Biochemist: An arginine on one of the target's loops meets both antibody chains. The target is a response regulatory domain-containing protein from Alphaproteobacteria, and the binder is an Fv.

Target: MSMILVVDDDPTVRMIAAEILTTAGHQVIEAADGDEALTLVAANAFDLVVLDMLMPNKDGLETIVELRRARPQIRILAISSGGRMDASQLLRMALVFGADETMAKPLRSEAFSEAVSRLLSRAGVEPDPKSVAAELSAAPGVRGRSF

Starting design: VH: EVQLVQSGAEVKKPGASVKVSCKASGYRIFLSIMYWVRQAPGQGLEWIGEILNVIDATNFNEKFKSRATLTVDTSTSTAYLELSSLRSEDTAVYYCARGSGFAYWGQGTLVTVSS VL: DIQMTQSPSSLSASVGDRVTITCKASQNIDSKLAWFQQKPGKAPKGLIRSASTLQSGVPSRFSGSGSGTDFTLTISSLQPEDFATYYCQQDKSSPLTFGQGTKVEIK

Predicted complex (target, then binder):
């Protein structure tokens, strides 16, 4: 049994993810955006965060950076359908900024459960904060941007 | 907290270009979507486009795609909308907004296009 | 393009009244619907995201409901500061589109 935070602005996605995870015996808490998620992480110990990339107020990429700073050992599964943005690019950048795995929406129960189990069973490899900063500075496709 | 402060009003002639700035504070502009919306006098809201700088992604309302350019300067935390080949019907207040659901809006920039 | 149609175009109501504004999408937008308030001479202010989620700092008298194509904004007890124009907006697909607005006037 693990404590899992599900972060997605879509209440249907949260409900489906929570149903899958509670059926698997985990405790689930939900958040609708990155600010809400960071408030909950400050007050609670989570083993895993399932994190949508496009959210109101604070987007998933900014949230990943702050999660790694606040809880270096927390596991992060980044999810996205992309919507109007390229989902594969968003998910690739999620890995660059410190997500442990990615998954495209719509979430499939078996694949989602397997990914969660894999993430919870691994001994956390703590991302080096300096390594994440170096990747942000050197990431492909950021040429000409000040960062 | 989060603030979006836009450049001042502009008066332009038809055929000219305008560049509206939107300076962001309280968050990382590189990692967040910036939206651009306009409102002609007495009219409703019209989406121009959006930019997510970290992945070099832009999306435009097709109406503006050939005339609009969106950029972000992360060193000054400033987003820009440039609109070229201005027409009188481009007279509007131009807004920047941050985040999905448009939680935070700039104060608006009036652009007047007249002969 | 997804057309967003609001009803009514305007309404008058008294302080304390329950006010209901509807927004209809020309095709399914799931729950990808936001509501905004705009006072004269001011930028719009976000009220509701994802059809029903209240933005931070928005009074609890505001609520949103609906999914698919039919959406509702409700003000349970109208206050003098709620005199404004209200807009819905979809973000399911490009171009993002807004309703034409509903002007709420206090009698």

Structural biologist: That is Arg84, which forms a salt bridge with heavy Glu50. Numbering is sequential along each chain, and residues not marked heavy or light are the target's. Every structure and binding outcome here is computed, and none is measured.

Biochemist: What comes of the first trial, heavy Asn53 to Glu with light Ser31 to Tyr?

Structural biologist: It ranks better and becomes the incumbent, the design that edits build on and are compared with. Light Tyr31 rests against Pro11, where serine had no lasting contact, while heavy position 53 has none either way. Aromatic rings suit proline, so the tyrosine is the likelier contributor, though neither edit is isolated.

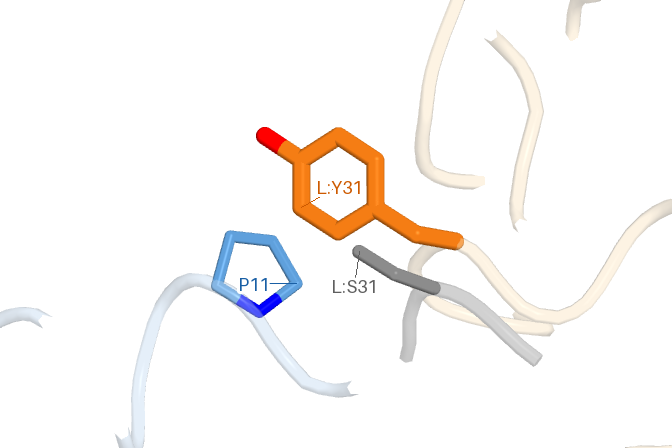
Light Ser31 to Tyr beside Pro11, with the old side chain gray, the new one orange and target residues blue. Here and below, any dashes link polar atoms that lie close in one sampled model; the description keeps to bonds found in a majority of the models.

Biochemist: And heavy Ser32 to Asp with heavy Ala103 to Ile?

Structural biologist: The pair comes out far behind in the prediction. Heavy Ser32 only grazes Asp59 and Glu62, and aspartate puts a negative charge beside both, probably causing repulsion. Heavy Ile103 leans on Asn57, whose backbone loses its hydrogen bond to heavy Arg98.

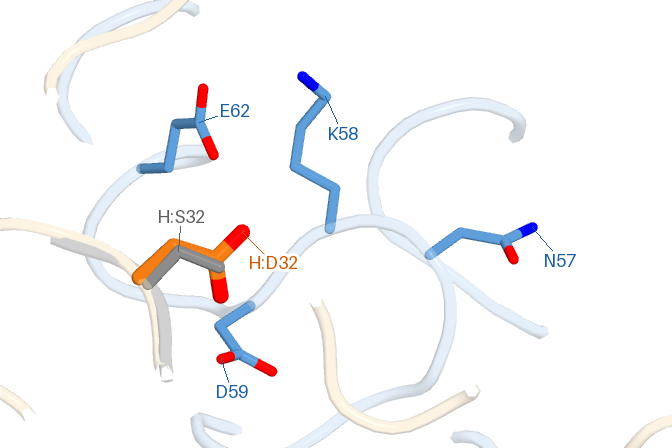
Heavy Ser32 to Asp near Asn57, Lys58, Asp59 and Glu62, with the old binder laid onto the new pose.

Biochemist: How about heavy Tyr27 to His and heavy Ile33 to Lys?

Structural biologist: That ranks far worse. Histidine gives up the tyrosine's contact with Glu62. Lysine still reaches Met85 but brings positive charge near Arg84, which loses its hydrogen bond to heavy Tyr35 while gaining a salt bridge to light Asp91. Either edit could be responsible.

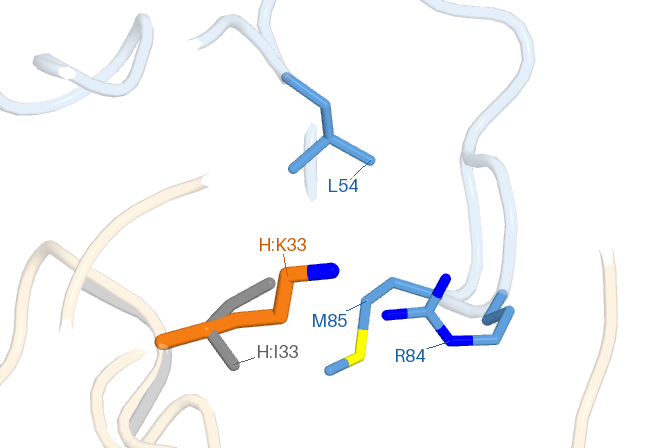
Heavy Ile33 to Lys near Leu54, Arg84 and Met85, with the old binder laid onto the new pose.

Biochemist: What about heavy Tyr35 to Lys with heavy Val54 to Ala?

Structural biologist: Together they are predicted to be harmless, but the incumbent stays. Lysine replaces a hydrogen bond to Arg84 with a neighboring positive charge, and alanine gives up most of valine's contact with Met93 and Phe97. A salt bridge from light Asp91 to Arg84 may compensate, but the contacts don't fully explain the tie.

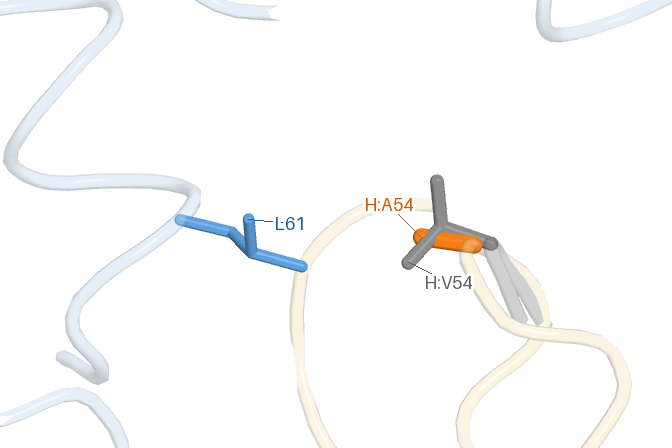
Heavy Val54 to Ala near Leu61, with the old binder laid onto the new pose.

Biochemist: Take heavy Glu50 to Arg and light Ser94 to Gly.

Structural biologist: The variant is a far poorer predicted binder, and its placement on the target is too uncertain to read contacts from. Light Ser94 only brushed Arg84, whereas heavy Glu50 paired with its charge and lay against Met85. Reversing that charge is the likelier cause.

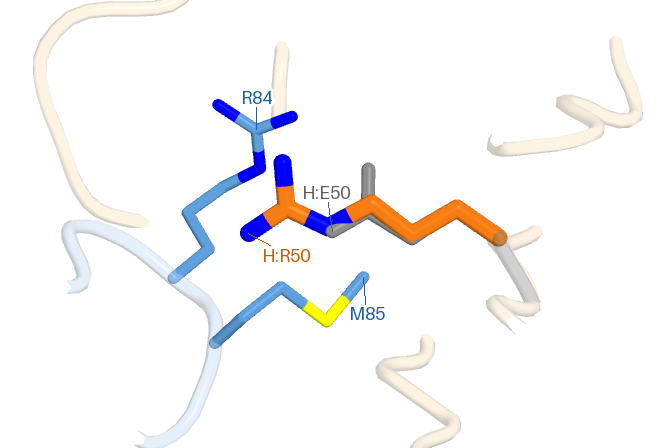
Heavy Glu50 to Arg near Arg84 and Met85, with the variant laid onto the earlier design's pose.

Biochemist: Where do heavy Leu31 to Ile and heavy Arg98 to Thr land?

Structural biologist: They underperform in silico. Isoleucine adds Leu61 and Val65 to leucine's contacts with Glu62 and Phe97. Threonine, however, is short and neutral, and loses both the salt bridge to Glu62 and the hydrogen bond to the Asn57 backbone. Those losses, with others elsewhere, may outweigh the added packing.

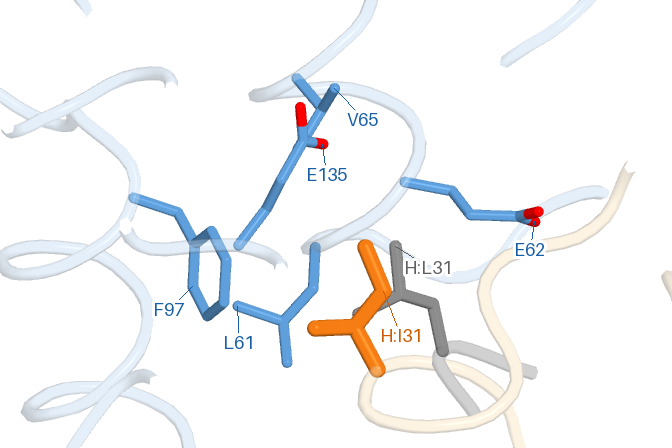
Heavy Leu31 to Ile with Leu61, Glu62, Val65 and Phe97.

Biochemist: And heavy Ser32 to Tyr with light Tyr31 to Asn?

Structural biologist: This trial ranks far worse. Heavy Tyr32 lies against Lys58 and Asp59 and hydrogen-bonds to Glu62 and the Asp59 backbone, but Glu62 switches its salt bridge from heavy Arg98 to heavy Arg28. Light Asn31 hardly reaches Pro11. The new bonds apparently cannot make up for what is lost.

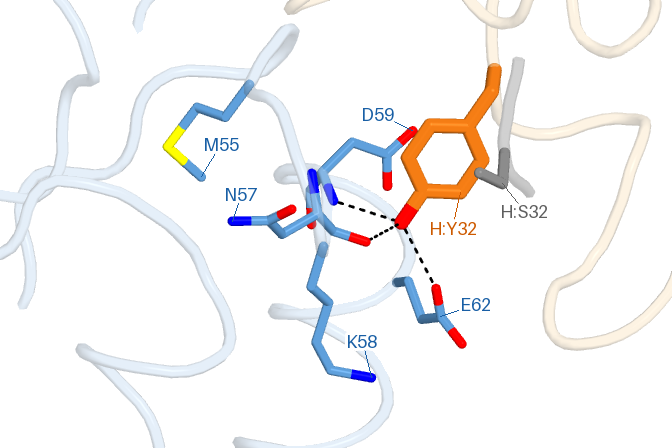
Heavy Ser32 to Tyr among Met55, Asn57, Lys58, Asp59 and Glu62.

Biochemist: What happens with heavy Ser32 to Thr and light Ser50 to Leu?

Structural biologist: They come out behind in the prediction. Both serines made only glancing contact; threonine now presses on Glu62 and leucine on Asp9, while light Gln55 loses its hydrogen bond to Asn57. Nonpolar bulk may sit poorly against these carboxylates, which favor water or polar partners.

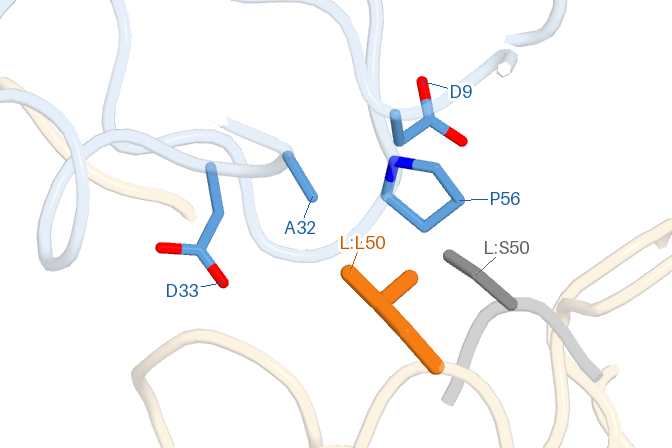
Light Ser50 to Leu near Asp9, Ala32, Asp33 and Pro56.

Biochemist: How does heavy Gly99 to Asn fare?

Structural biologist: It outperforms the incumbent in silico and replaces it. Glycine scarcely met Asn57, whereas asparagine nestles against it and hydrogen-bonds to its backbone. This edit stands alone, so the credit is its own, probably because a compact amide suits the loop's exposed backbone.

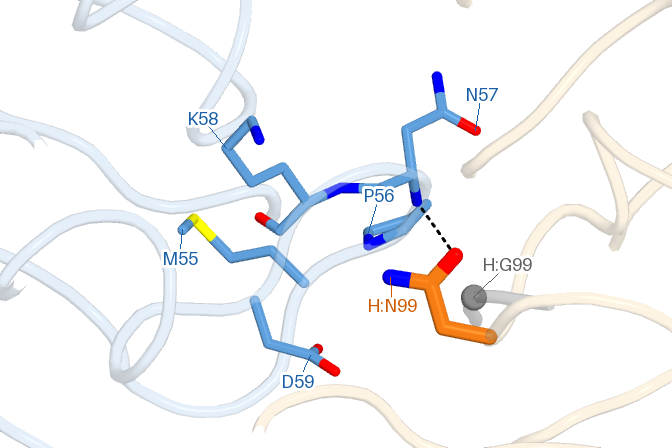
Heavy Gly99 to Asn beside Met55, Pro56, Asn57, Lys58 and Asp59.

Biochemist: Consider heavy Val54 to Glu with light Arg49 to Thr.

Structural biologist: That is predicted to be very harmful. Glutamate keeps valine's neighbors, Met93 and Phe97, and adds Leu61, but that puts a charge on a greasy patch. Threonine keeps Pro56 yet loses arginine's salt bridges to Asp33 and Glu36. Both changes are plausibly costly.

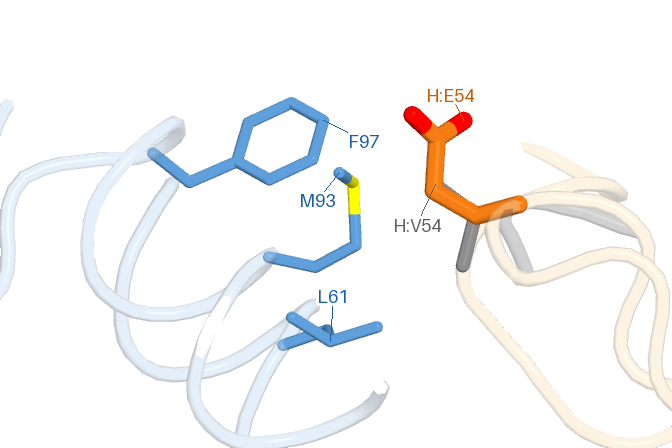
Heavy Val54 to Glu against Leu61, Met93 and Phe97.

Biochemist: What of heavy Arg98 to Ile by itself?

Structural biologist: It ranks worse. Isoleucine finds no lasting partner, and although heavy Arg28 takes over the salt bridge to Glu62, that does not make up the difference. Arginine seems worth keeping here despite the nearby positive charge of Lys58.

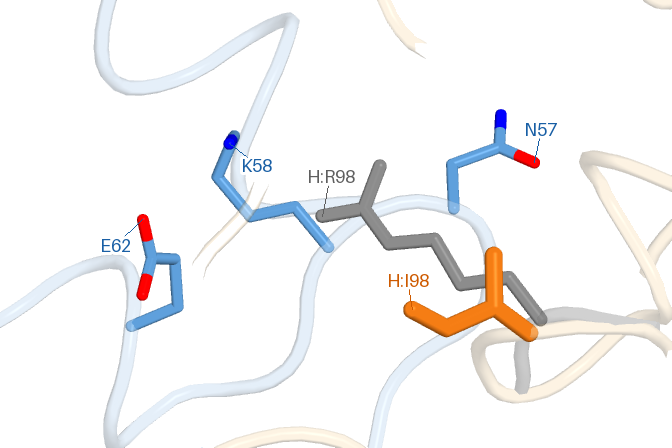
Heavy Arg98 to Ile near Asn57, Lys58 and Glu62.

Biochemist: And heavy Tyr27 to Gln with light Leu96 to Phe?

Structural biologist: They fall far behind in the prediction. Glutamine, like histidine earlier, loses the contact with Glu62. Phenylalanine lies against Arg84 as leucine did, but the hydrogen bond from the light Asp91 backbone to that arginine disappears. The missing tyrosine or crowding by the new ring could explain it.

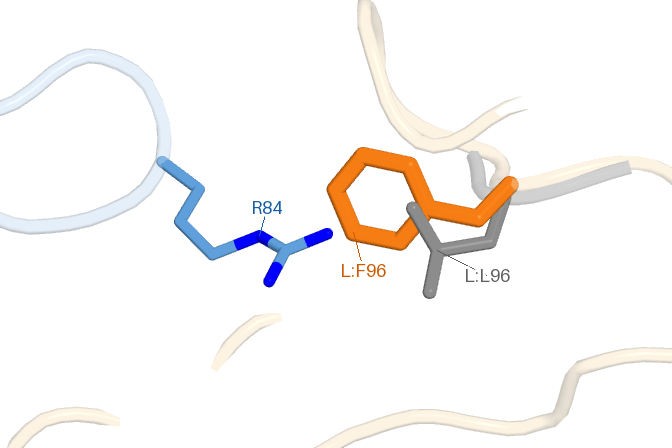
Light Leu96 to Phe beside Arg84, with the old binder laid onto the new pose.

Biochemist: What follows from heavy Leu52 to Tyr with heavy Phe102 to Leu?

Structural biologist: A better predicted binder, so both edits enter the incumbent. Tyrosine keeps leucine's contact with Met85, extends to Leu90 and hydrogen-bonds to Asp59. Heavy Leu102 only skims Pro56 and Asn57, where phenylalanine had no regular contact. A ring with a polar tip suits the mixed surface, making tyrosine the likelier contributor.

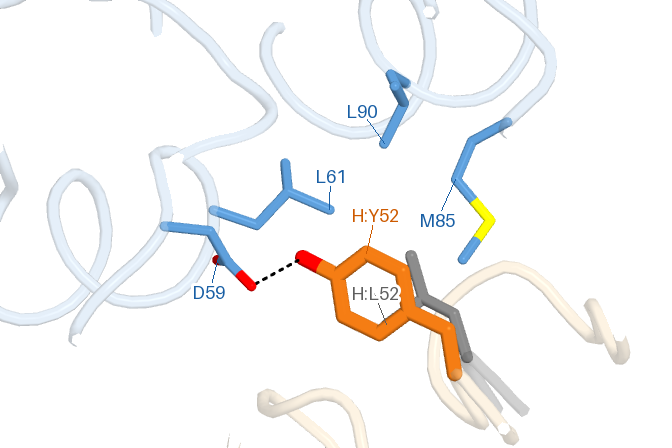
Heavy Leu52 to Tyr with Asp59, Leu61, Met85 and Leu90.

Biochemist: How about heavy Ile33 to His and heavy Ile55 to Leu?

Structural biologist: They rank about level, leaving the incumbent in place. Histidine trades contact with Met85 for a hydrogen bond to Asp59, which also gains one from heavy Asn99 but loses that from heavy Tyr52. The exchanges may cancel. Leucine keeps isoleucine's neighbors.

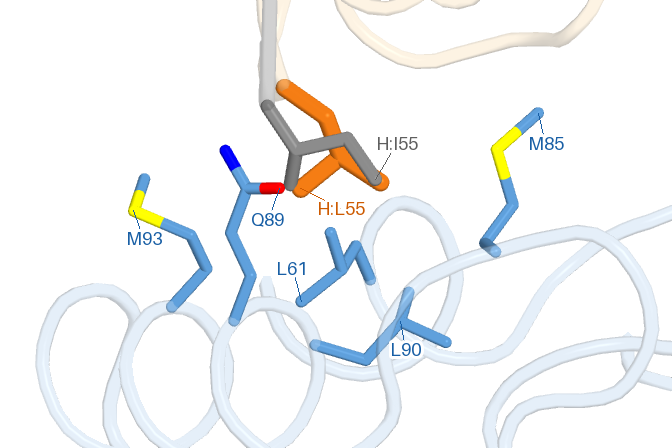
Heavy Ile55 to Leu among Leu61, Met85, Gln89, Leu90 and Met93.

Biochemist: And heavy Ile55 to Leu with heavy Ala103 to Ser?

Structural biologist: The pair is predicted to be neutral and is not kept. Serine hydrogen-bonds to Asn57, where alanine had no firm contact, but an added bond may only replace one to water.

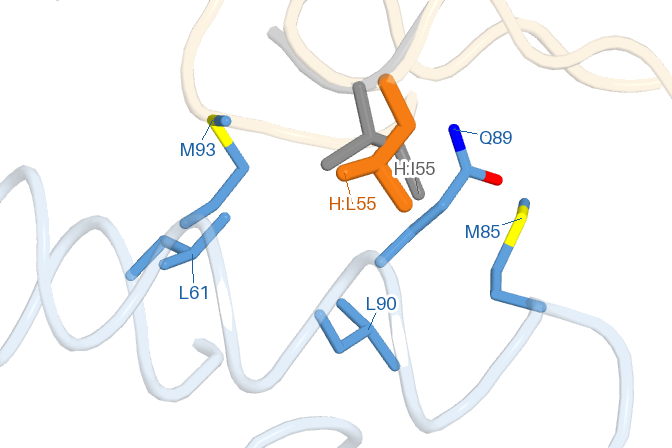
Heavy Ile55 to Leu beside Met85, Gln89, Leu90 and Met93.

Biochemist: What does heavy Ile55 to Leu do alone?

Structural biologist: It ties in silico, so isoleucine stays. Both touch Met85, Gln89, Leu90 and Met93 and make a backbone hydrogen bond to Gln89. The patch seems indifferent to where the side chain branches.

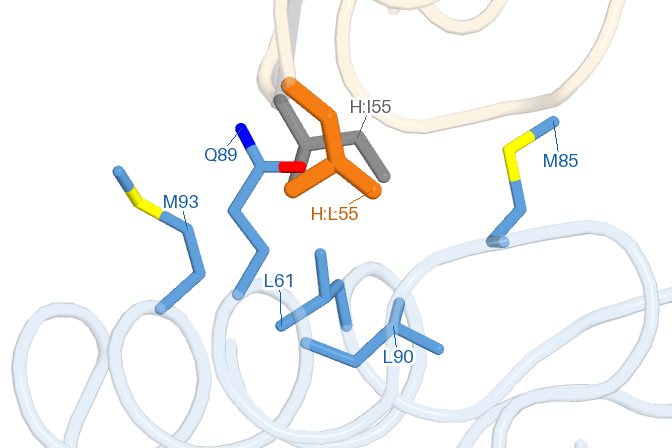
Heavy Ile55 to Leu alone, with Met85, Gln89, Leu90 and Met93.

Biochemist: Which design is best overall?

Structural biologist: The one with heavy Leu52 to Tyr, Asn53 to Glu, Gly99 to Asn and Phe102 to Leu, plus light Ser31 to Tyr. It ranks far better than the start, with a confidently predicted interface.

Final design: VH: EVQLVQSGAEVKKPGASVKVSCKASGYRIFLSIMYWVRQAPGQGLEWIGEIYEVIDATNFNEKFKSRATLTVDTSTSTAYLELSSLRSEDTAVYYCARNSGLAYWGQGTLVTVSS VL: DIQMTQSPSSLSASVGDRVTITCKASQNIDYKLAWFQQKPGKAPKGLIRSASTLQSGVPSRFSGSGSGTDFTLTISSLQPEDFATYYCQQDKSSPLTFGQGTKVEIK

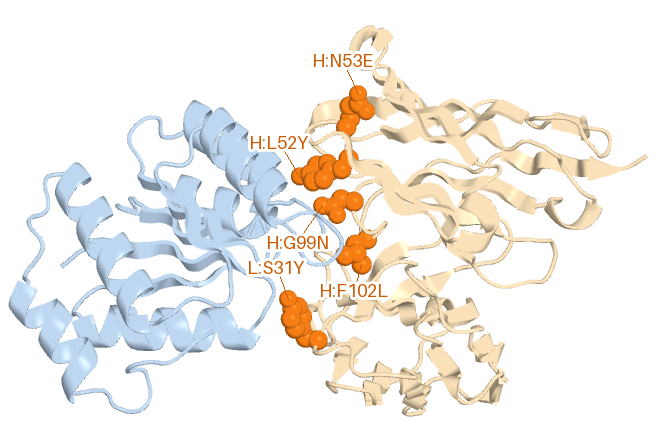
The whole final complex, with the target pale blue, the binder pale orange and side chains that differ from the start as orange spheres.

Biochemist: So what does this target want from a binder?

Structural biologist: The predictions favor matched charges: heavy Glu50 for Arg84, heavy Arg98 for Glu62, and light Arg49 for Asp33 and Glu36. They favor an amide at heavy 99 for the backbone around Asn57, and tyrosines at heavy 52, spanning Asp59 and Leu90, and light 31, over Pro11. Nonpolar side chains at heavy 31, 54 and 55 cover Phe97, Met93 and Leu90.

They argue against removing those salt bridges. More tentatively, since the edits came in pairs, they disfavor replacing heavy Tyr27, enlarging heavy Ser32, putting acid at heavy 54, or placing lysine at heavy 33 or phenylalanine at light 96 beside Arg84.